# Fitting an antibody to the charged helices of a clostridial sigma factor

A surface that mixes acids, bases and exposed hydrophobic groups poses a hard chemical problem. A binder has to replace the water around each polar group it covers, and a charge that suits one residue may repel the next. The target here, a putative sigma factor from Clostridium, offered such a surface across several helices and adjoining loops.

Target sequence, possibly one domain of the protein: MISQGKLIEGMLNDYIDLENSIKNLELDIEELENYYVGISSISMGEKSSHTYKINRPTENEVLSKEEKITRLRELKRSNEIRKERIDNALNVLSDNERDVIYFKYLKYRNKSWCFVAKQMDLSEAWVRRLRDKAIDKMIPIVYPGKNELSRKIISL

Starting antibody Fv: VH: EVQLVQSGAEVKKPGESLKISCKGSGYDFTGGLLGWVRQMPGKGLEWMGLIFFYRLQTEYSPSFQGQVTISADKSITTAYLQWSSLKASDTAMYYCARNSIDSSEILASWGQGTLVTVSS VL: DIVMTQTPLSSPVTLGQPASISCRSSQSLYTYPGNTLLSWLQQRPGQPPRLLIYEVSNRASGVPDRFSGSGAGTDFTLKISRVEAEDVGVYYCMQDYDDPYTFGGGTKVEIK

Folding the sequences together gives this model.
Amino acid sequence: MISQGKLIEGMLNDYIDLENSIKNLELDIEELENYYVGISSISMGEKSSHTYKINRPTENEVLSKEEKITRLRELKRSNEIRKERIDNALNVLSDNERDVIYFKYLKYRNKSWCFVAKQMDLSEAWVRRLRDKAIDKMIPIVYPGKNELSRKIISL
Amino acid sequence: EVQLVQSGAEVKKPGESLKISCKGSGYDFTGGLLGWVRQMPGKGLEWMGLIFFYRLQTEYSPSFQGQVTISADKSITTAYLQWSSLKASDTAMYYCARNSIDSSEILASWGQGTLVTVSS
Amino acid sequence: DIVMTQTPLSSPVTLGQPASISCRSSQSLYTYPGNTLLSWLQQRPGQPPRLLIYEVSNRASGVPDRFSGSGAGTDFTLKISRVEAEDVGVYYCMQDYDDPYTFGGGTKVEIK
């Protein structure tokens, strides 16, 4: 069984990719929507547009594209929720704890402890200790099963 | 190897201000935190607060919040504990302490202490 | 604030015999990935405190191997396997898990 602390560290390691995934999903949705708009702009030029007449999807093909857009929006929303849970957990940290997480995981991908220690003018041992405290504080925010108020609200 | 040398004993009257110091010797004094600990006569240790040298960020125990000011001057490797208006109940020994720069030892180095006596 | 409760308040010990001091925290001091932020300090008469044990069981530099720490979660123990004359003083547990850091009330070890 993977500890909740290890799961949070994994989420932090993936944070930049999560942000980029959300942005790319929005671009993917926009491209699918503009495909139909681009078809209606056939008179603009061959190299920059698709002809509407040549690429007229059937009603089933149109429904399939609408289903793709819906699934992309669902995935985008799922990723947004995951990111927001991490962001909420970051808000409970002290400034130094948040800075360790920021330099270690969020600004760039997983930097060395030497880099983080230099950024903060602290020893490597101390920045690790701050990271450990930070992750432990994040656990009850990300996994509210230990939070009686959150559990009570959800059960209503 | 790192030593913390505190300023000398103080005898003060209630209402007076006071600033005591803790000077580090060693090339990496600023590589961590420095905390202040109070010990009233015949009593145990009380955590007052700390300063991180990174942003000169201070943290105070709730019972000392607003009662003292912790500060530092990186250029002379010195931390300070300051009162704007002393009370007789501030009579105590005050220690500074800091974490190790080479390990995860918390409060690895301690100053010799500064006795503050506040009496009318 | 995390409350640190030490027992006993006083531990008179015959020279060469073991001593055992208990500390209980009001909440777990455990952090991912496996460290527990509990330390022990020694204060000899007339001296500043000295770090003995950090992270439950690690001896600080220069601390003799007759000192050992153990425990988990909320319950911790400092043991002195054979008390020597220089071990007289007050022993404090301390946590740096959460702000503010807190100390136990102290346990006085003395030779009887």

All structures and effects on binding were computed rather than measured, and may be mistaken.

Antibody residues are marked HC for the heavy chain or LC for the light chain, and unmarked residues belong to the target. Numbering is sequential along each chain shown. Each candidate was made from, and compared with, the best design so far, called the parent.

## CDR-L1 and the helix around D132

The first candidate carried LC P33T in CDR-L1, where proline only grazed R131 and D132. Predicted binding was greatly improved. The threonine lay against D132 and hydrogen-bonded to it, while neighboring LC Y32 gained contacts with R131 and D132. Proline cannot donate a hydrogen bond and restricts the backbone, so threonine probably both supplied a partner for the acid and let the loop settle. This candidate became the parent.

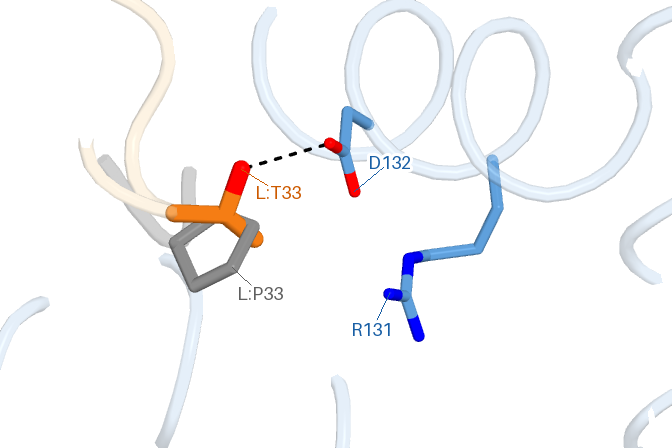
LC P33T beside R131 and D132, with the old side chain gray, the new one orange and target residues blue. Here and below, any dashes link polar atoms that lie close in one sampled model; some don't hold up in repeat predictions, and the text doesn't count them.

The next candidate combined HC E59T, HC S103F and LC Y32N. HC E59 had hydrogen-bonded to S94, and HC S103 had brushed A125 and W126. LC Y32 had rested against G5, E9, D132 and I135, with hydrogen bonds to E9, R131 and, through its backbone, D136. Together the mutations sharply reduced predicted binding and were discarded. The antibody could no longer be placed reliably on the target. Losing the well-connected tyrosine was a plausible cause, but this candidate could not separate the three changes.

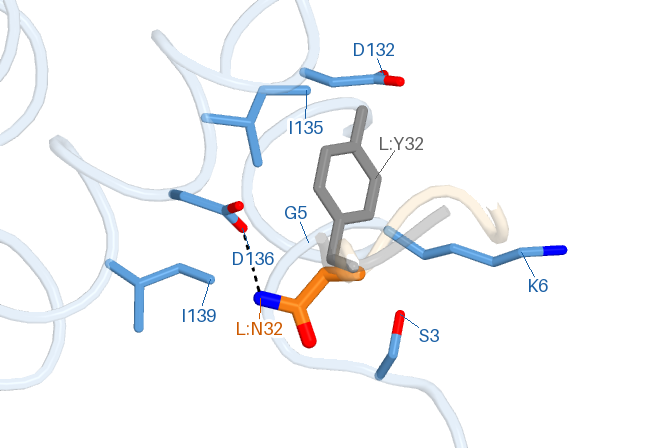
LC Y32N with target residues including G5, K6, D132, I135 and D136.

## CDR-H1 and the D121 loop

HC T30R replaced a threonine that hydrogen-bonded to D121. Predicted binding was essentially unchanged, and the parent stayed. Arginine made only glancing contact with D121 and formed no salt bridge, a reminder that nearby opposite charges need not pair.

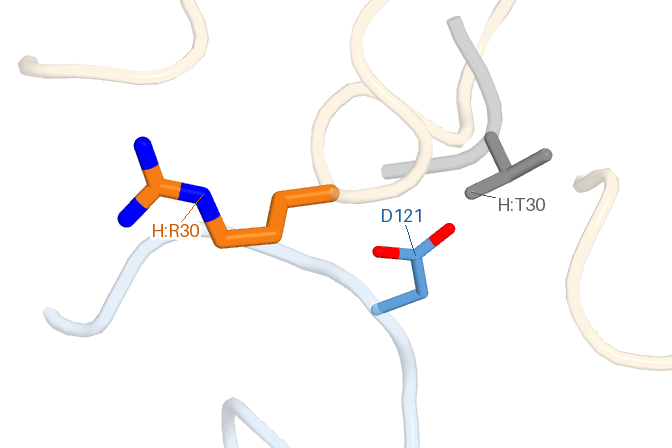
HC T30R near D121, with the old binder laid onto the new pose.

One position along, HC G31K added a side chain where glycine had scarcely reached D121 and L122. This improved predicted binding and was carried forward. The lysine lay against D121, although HC T30 lost its hydrogen bond there. Added contact surface and a positive charge near the acid may have outweighed that loss.

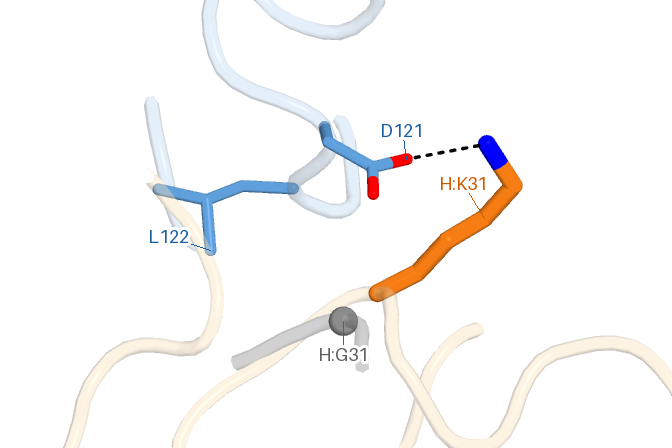
HC G31K beside D121 and L122.

## The heavy chain around N96 and W126

In CDR-H2, HC Q57S shortened a glutamine that hydrogen-bonded to N96. Predicted binding stayed about level, so the parent was retained. Serine also bonded to N96, suggesting that either polar side chain could do the job.

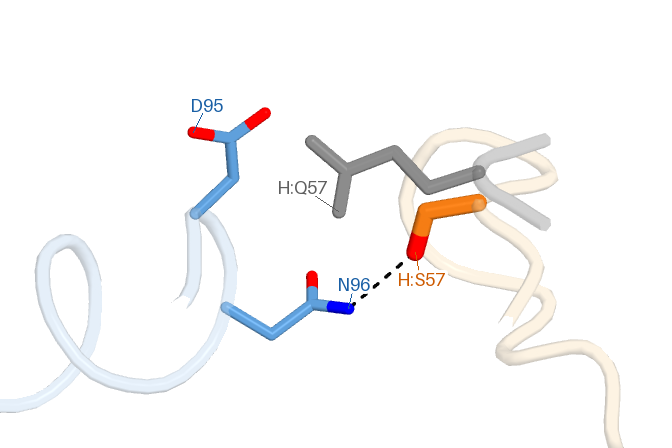
HC Q57S near D95 and N96.

HC N99Q lengthened a CDR-H3 amide that rested on W126. It left predicted binding about the same and was not kept. Glutamine still met the indole ring, and a new backbone hydrogen bond between HC G32 and D121 apparently added little.

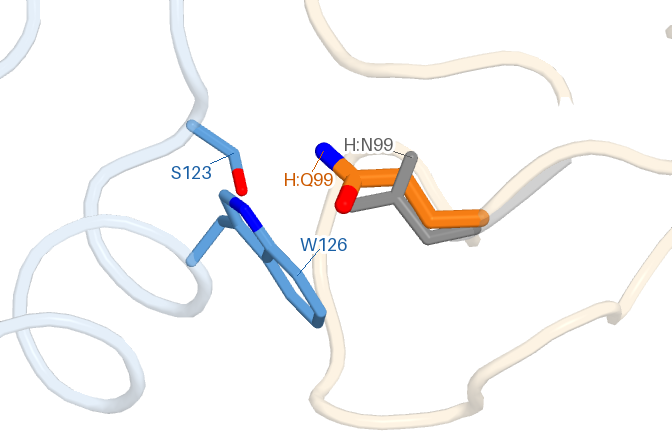
HC N99Q with S123 and W126.

HC Y54H exchanged a CDR-H2 tyrosine lying against D99, Q119 and M120. With predicted binding effectively unchanged, tyrosine remained. Histidine kept contact with M120 and hydrogen-bonded to its backbone, which perhaps offset the smaller ring's reduced coverage.

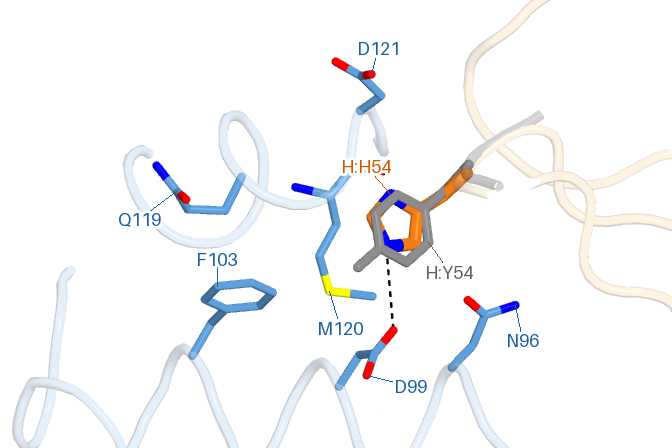
HC Y54H among N96, D99, F103, Q119, M120 and D121.

## Aromatic and charged contacts on both chains

LC Y32D put an acid in place of the tyrosine that spanned G5, K6, E9, D132 and I135 and hydrogen-bonded to E9, R131 and D136. Predicted binding was greatly reduced, and the candidate was dropped. As with the earlier candidate containing asparagine here, no dependable bound arrangement emerged, but this time one mutation sufficed. Both short side chains probably lacked the reach and flat surface to bridge two helices, and aspartate may also have been repelled by nearby acids.

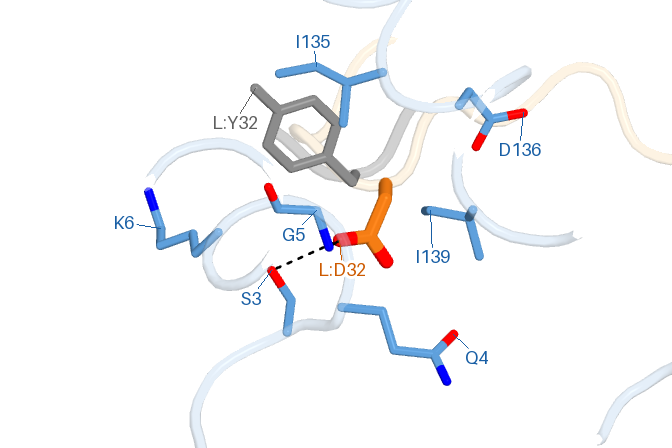
LC Y32D with target residues including G5, K6, I135 and D136.

Another candidate joined HC R55N, LC T31D and LC Y101V. HC R55 had formed a salt bridge with D99, LC T31 had leaned on D132, and LC Y101 had lightly touched W126 and K133. A large reduction in predicted binding left the parent in place. HC N55 traded the salt bridge for a hydrogen bond to N96, LC D31 sat close to the like charges of D132 and D136, and LC V101 made no lasting contact. The bonds from LC T33 to D132 and LC E55 to R129 also disappeared. Repulsion and lost charge pairing likely contributed, in unknown proportions.

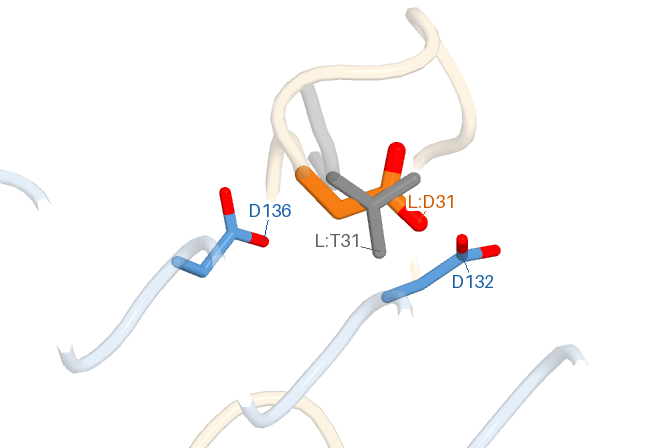
LC T31D beside D132 and D136.

HC F52N removed a CDR-H2 ring that contacted N96 and L122. Predicted binding hardly moved, and the mutation was set aside. Asparagine hydrogen-bonded to N96, HC E59 reached that residue's backbone, and HC L33 took up contact with L122. Together these may have compensated for the missing ring.

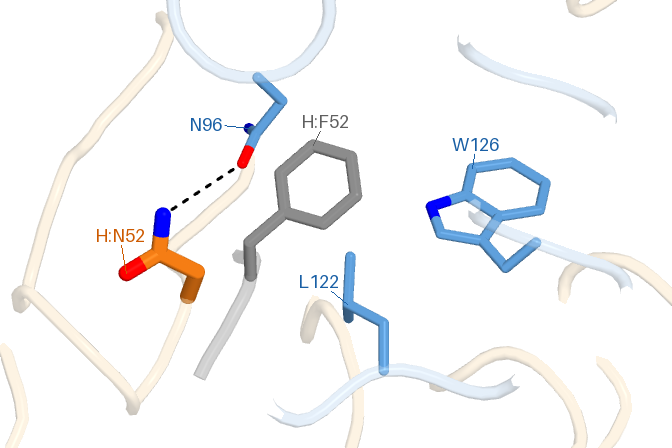
HC F52N with N96, L122 and W126.

## Along the helix from A125 to D136

In CDR-H3, HC S103T added a methyl group to a serine that skimmed A125. The result was no clear change in predicted binding, and serine stayed. Threonine only brushed S123 and A125, and was presumably too short to engage them further.

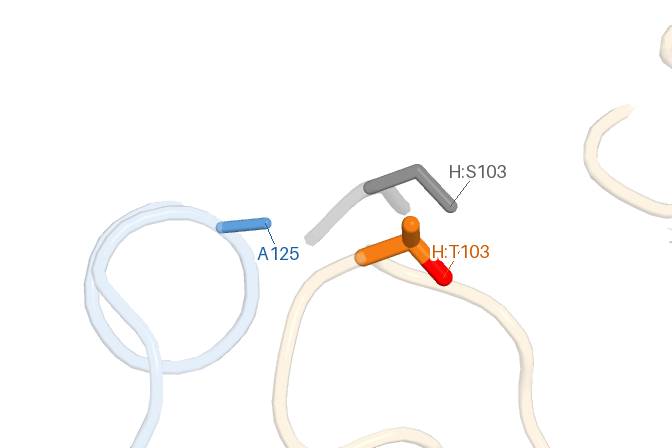
HC S103T near A125.

LC D96Q neutralized a CDR-L3 aspartate that formed salt bridges with R129 and K133 and a backbone hydrogen bond to K133. Predicted binding was roughly unchanged, so the parent stood. Glutamine bonded to R129 through its own backbone, but both salt bridges vanished, as did the one from LC E55. New heavy-chain contacts with N96 and R129 may have balanced the losses.

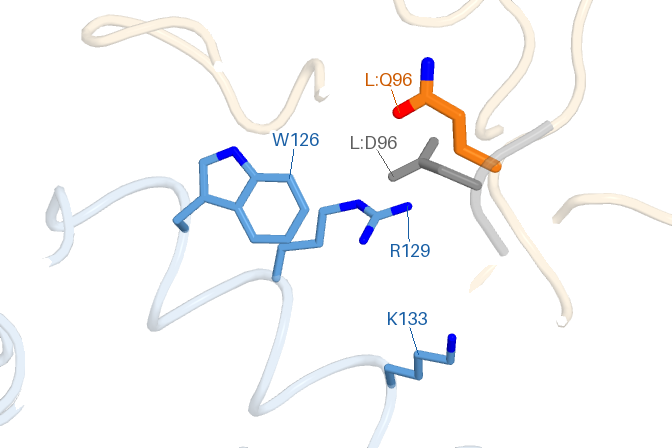
LC D96Q with W126, R129 and K133.

LC Y30V trimmed a CDR-L1 tyrosine that had only marginal contact with D136. Predicted binding improved, making this candidate the parent. Valine touched D136 just as faintly, so the contacts did not explain the gain.

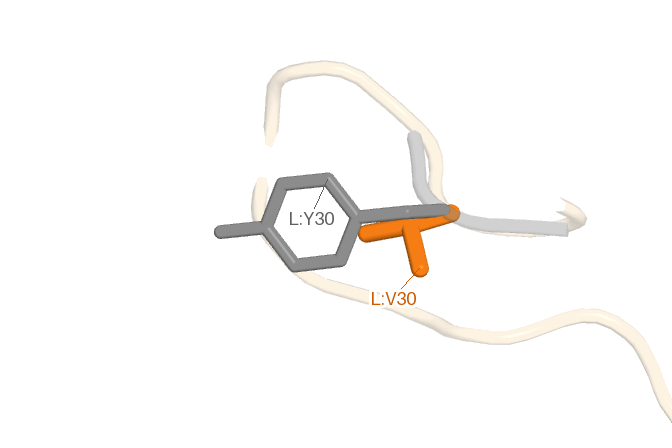
LC Y30V, with no target residue close enough to be drawn.

HC I106M, LC T31K and LC E55M were then tried together. HC I106 had rested on W126 and LC T31 on D132, while LC E55 in CDR-L2 had formed a salt bridge with R129. The combination strongly reduced predicted binding and was not retained. HC M106 still contacted W126 and LC K31 paired with D136, but LC M55 hardly reached R129, and CDR-H2 lost several contacts with S94 and N96. The missing charge pair or a shift across the interface could have been responsible, though no mutation was isolated.

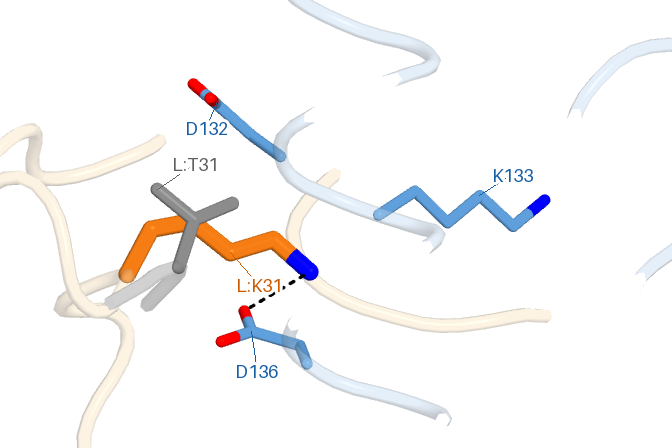
LC T31K near D132, K133 and D136.

LC L37E introduced an acid where a CDR-L1 leucine lay against R129 and K133. Predicted binding was reduced, and leucine was kept. Glutamate formed a salt bridge with R129 and LC D99 gained one with K133, but LC D96 lost its bonds to K133 and LC Y97 its hydrogen bond to D136. Leucine probably suited the nonpolar stems of the two basic residues, whereas another acid competed with their existing partners.

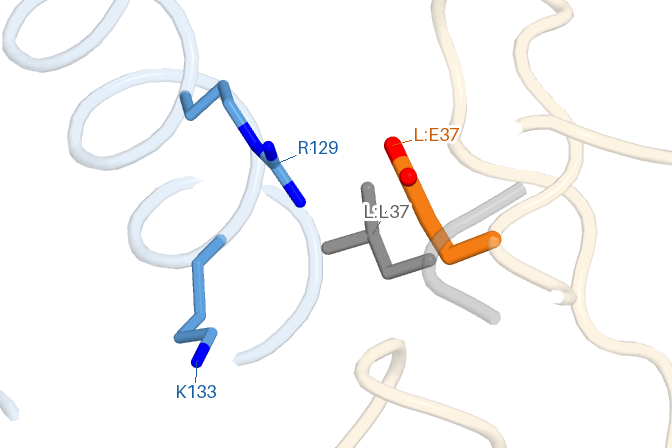
LC L37E beside R129 and K133.

## CDR-H2 and CDR-H3 around L122

HC F52Y, HC Q57S and HC S103Q came in one candidate. HC F52 had contacted N96, W126 and L130, HC Q57 had hydrogen-bonded to N96, and HC S103 had grazed S123 and A125. The trio improved predicted binding and was kept. HC Y52 lay against N96, L122 and L130 and hydrogen-bonded to W126, while HC S57 preserved the bond to N96. HC Q103 reached L122, S123 and W126, bonding to both the side chain and backbone of S123. Since HC Q57S alone had been neutral in an earlier parent, the added hydroxyl and longer amide were plausible contributors, but neither was tested separately.

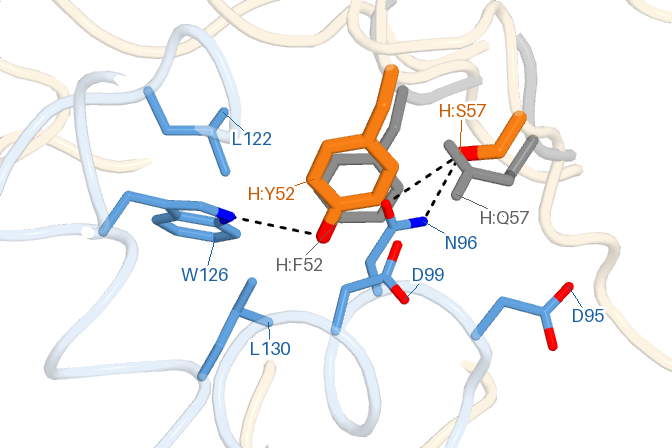
HC F52Y and HC Q57S among D95, N96, D99, L122, W126 and L130.

## The whole interface

That candidate was the best overall, with predicted binding greatly improved over the start and a confidently modelled interface. It carried HC G31K, HC F52Y, HC Q57S, HC S103Q, LC Y30V and LC P33T.

Final design: VH: EVQLVQSGAEVKKPGESLKISCKGSGYDFTKGLLGWVRQMPGKGLEWMGLIYFYRLSTEYSPSFQGQVTISADKSITTAYLQWSSLKASDTAMYYCARNSIDQSEILASWGQGTLVTVSS VL: DIVMTQTPLSSPVTLGQPASISCRSSQSLVTYTGNTLLSWLQQRPGQPPRLLIYEVSNRASGVPDRFSGSGAGTDFTLKISRVEAEDVGVYYCMQDYDDPYTFGGGTKVEIK

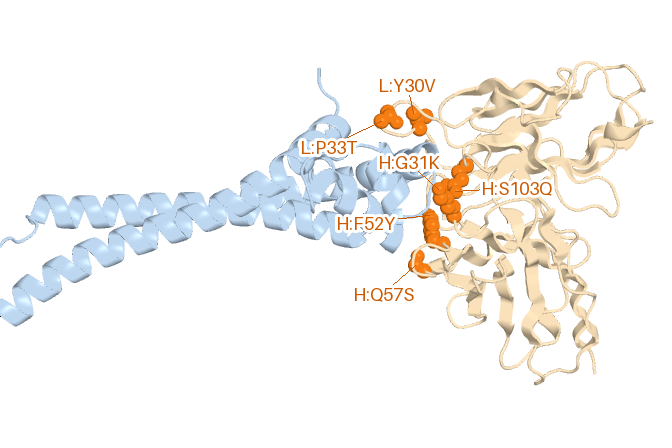
The final complex, with the target pale blue, the binder pale orange and side chains that differ from the start as orange spheres.

On the light chain, the predictions favored tyrosine at LC 32 to span the helices bearing E9 and D132, a small hydrogen-bond donor at LC 33, and a nonpolar side chain at LC 37 against R129 and K133. Valine was preferred to tyrosine at LC 30 for no evident reason.

On the heavy chain, they favored lysine at HC 31 beside D121 and, as a set, tyrosine at HC 52, serine at HC 57 and glutamine at HC 103, combining packing with hydrogen bonds around N96, S123 and W126. HC 30, HC 54, HC 99 and LC 96 tolerated the substitutions tried.

With less certainty, because the evidence came from combined mutations, the predictions supported a neutral residue at LC 31 and keeping the salt bridges from HC R55 to D99 and LC E55 to R129. The clearest things to avoid were a short polar replacement for LC Y32 and an extra acid at LC 37, where the target's basic residues already had partners.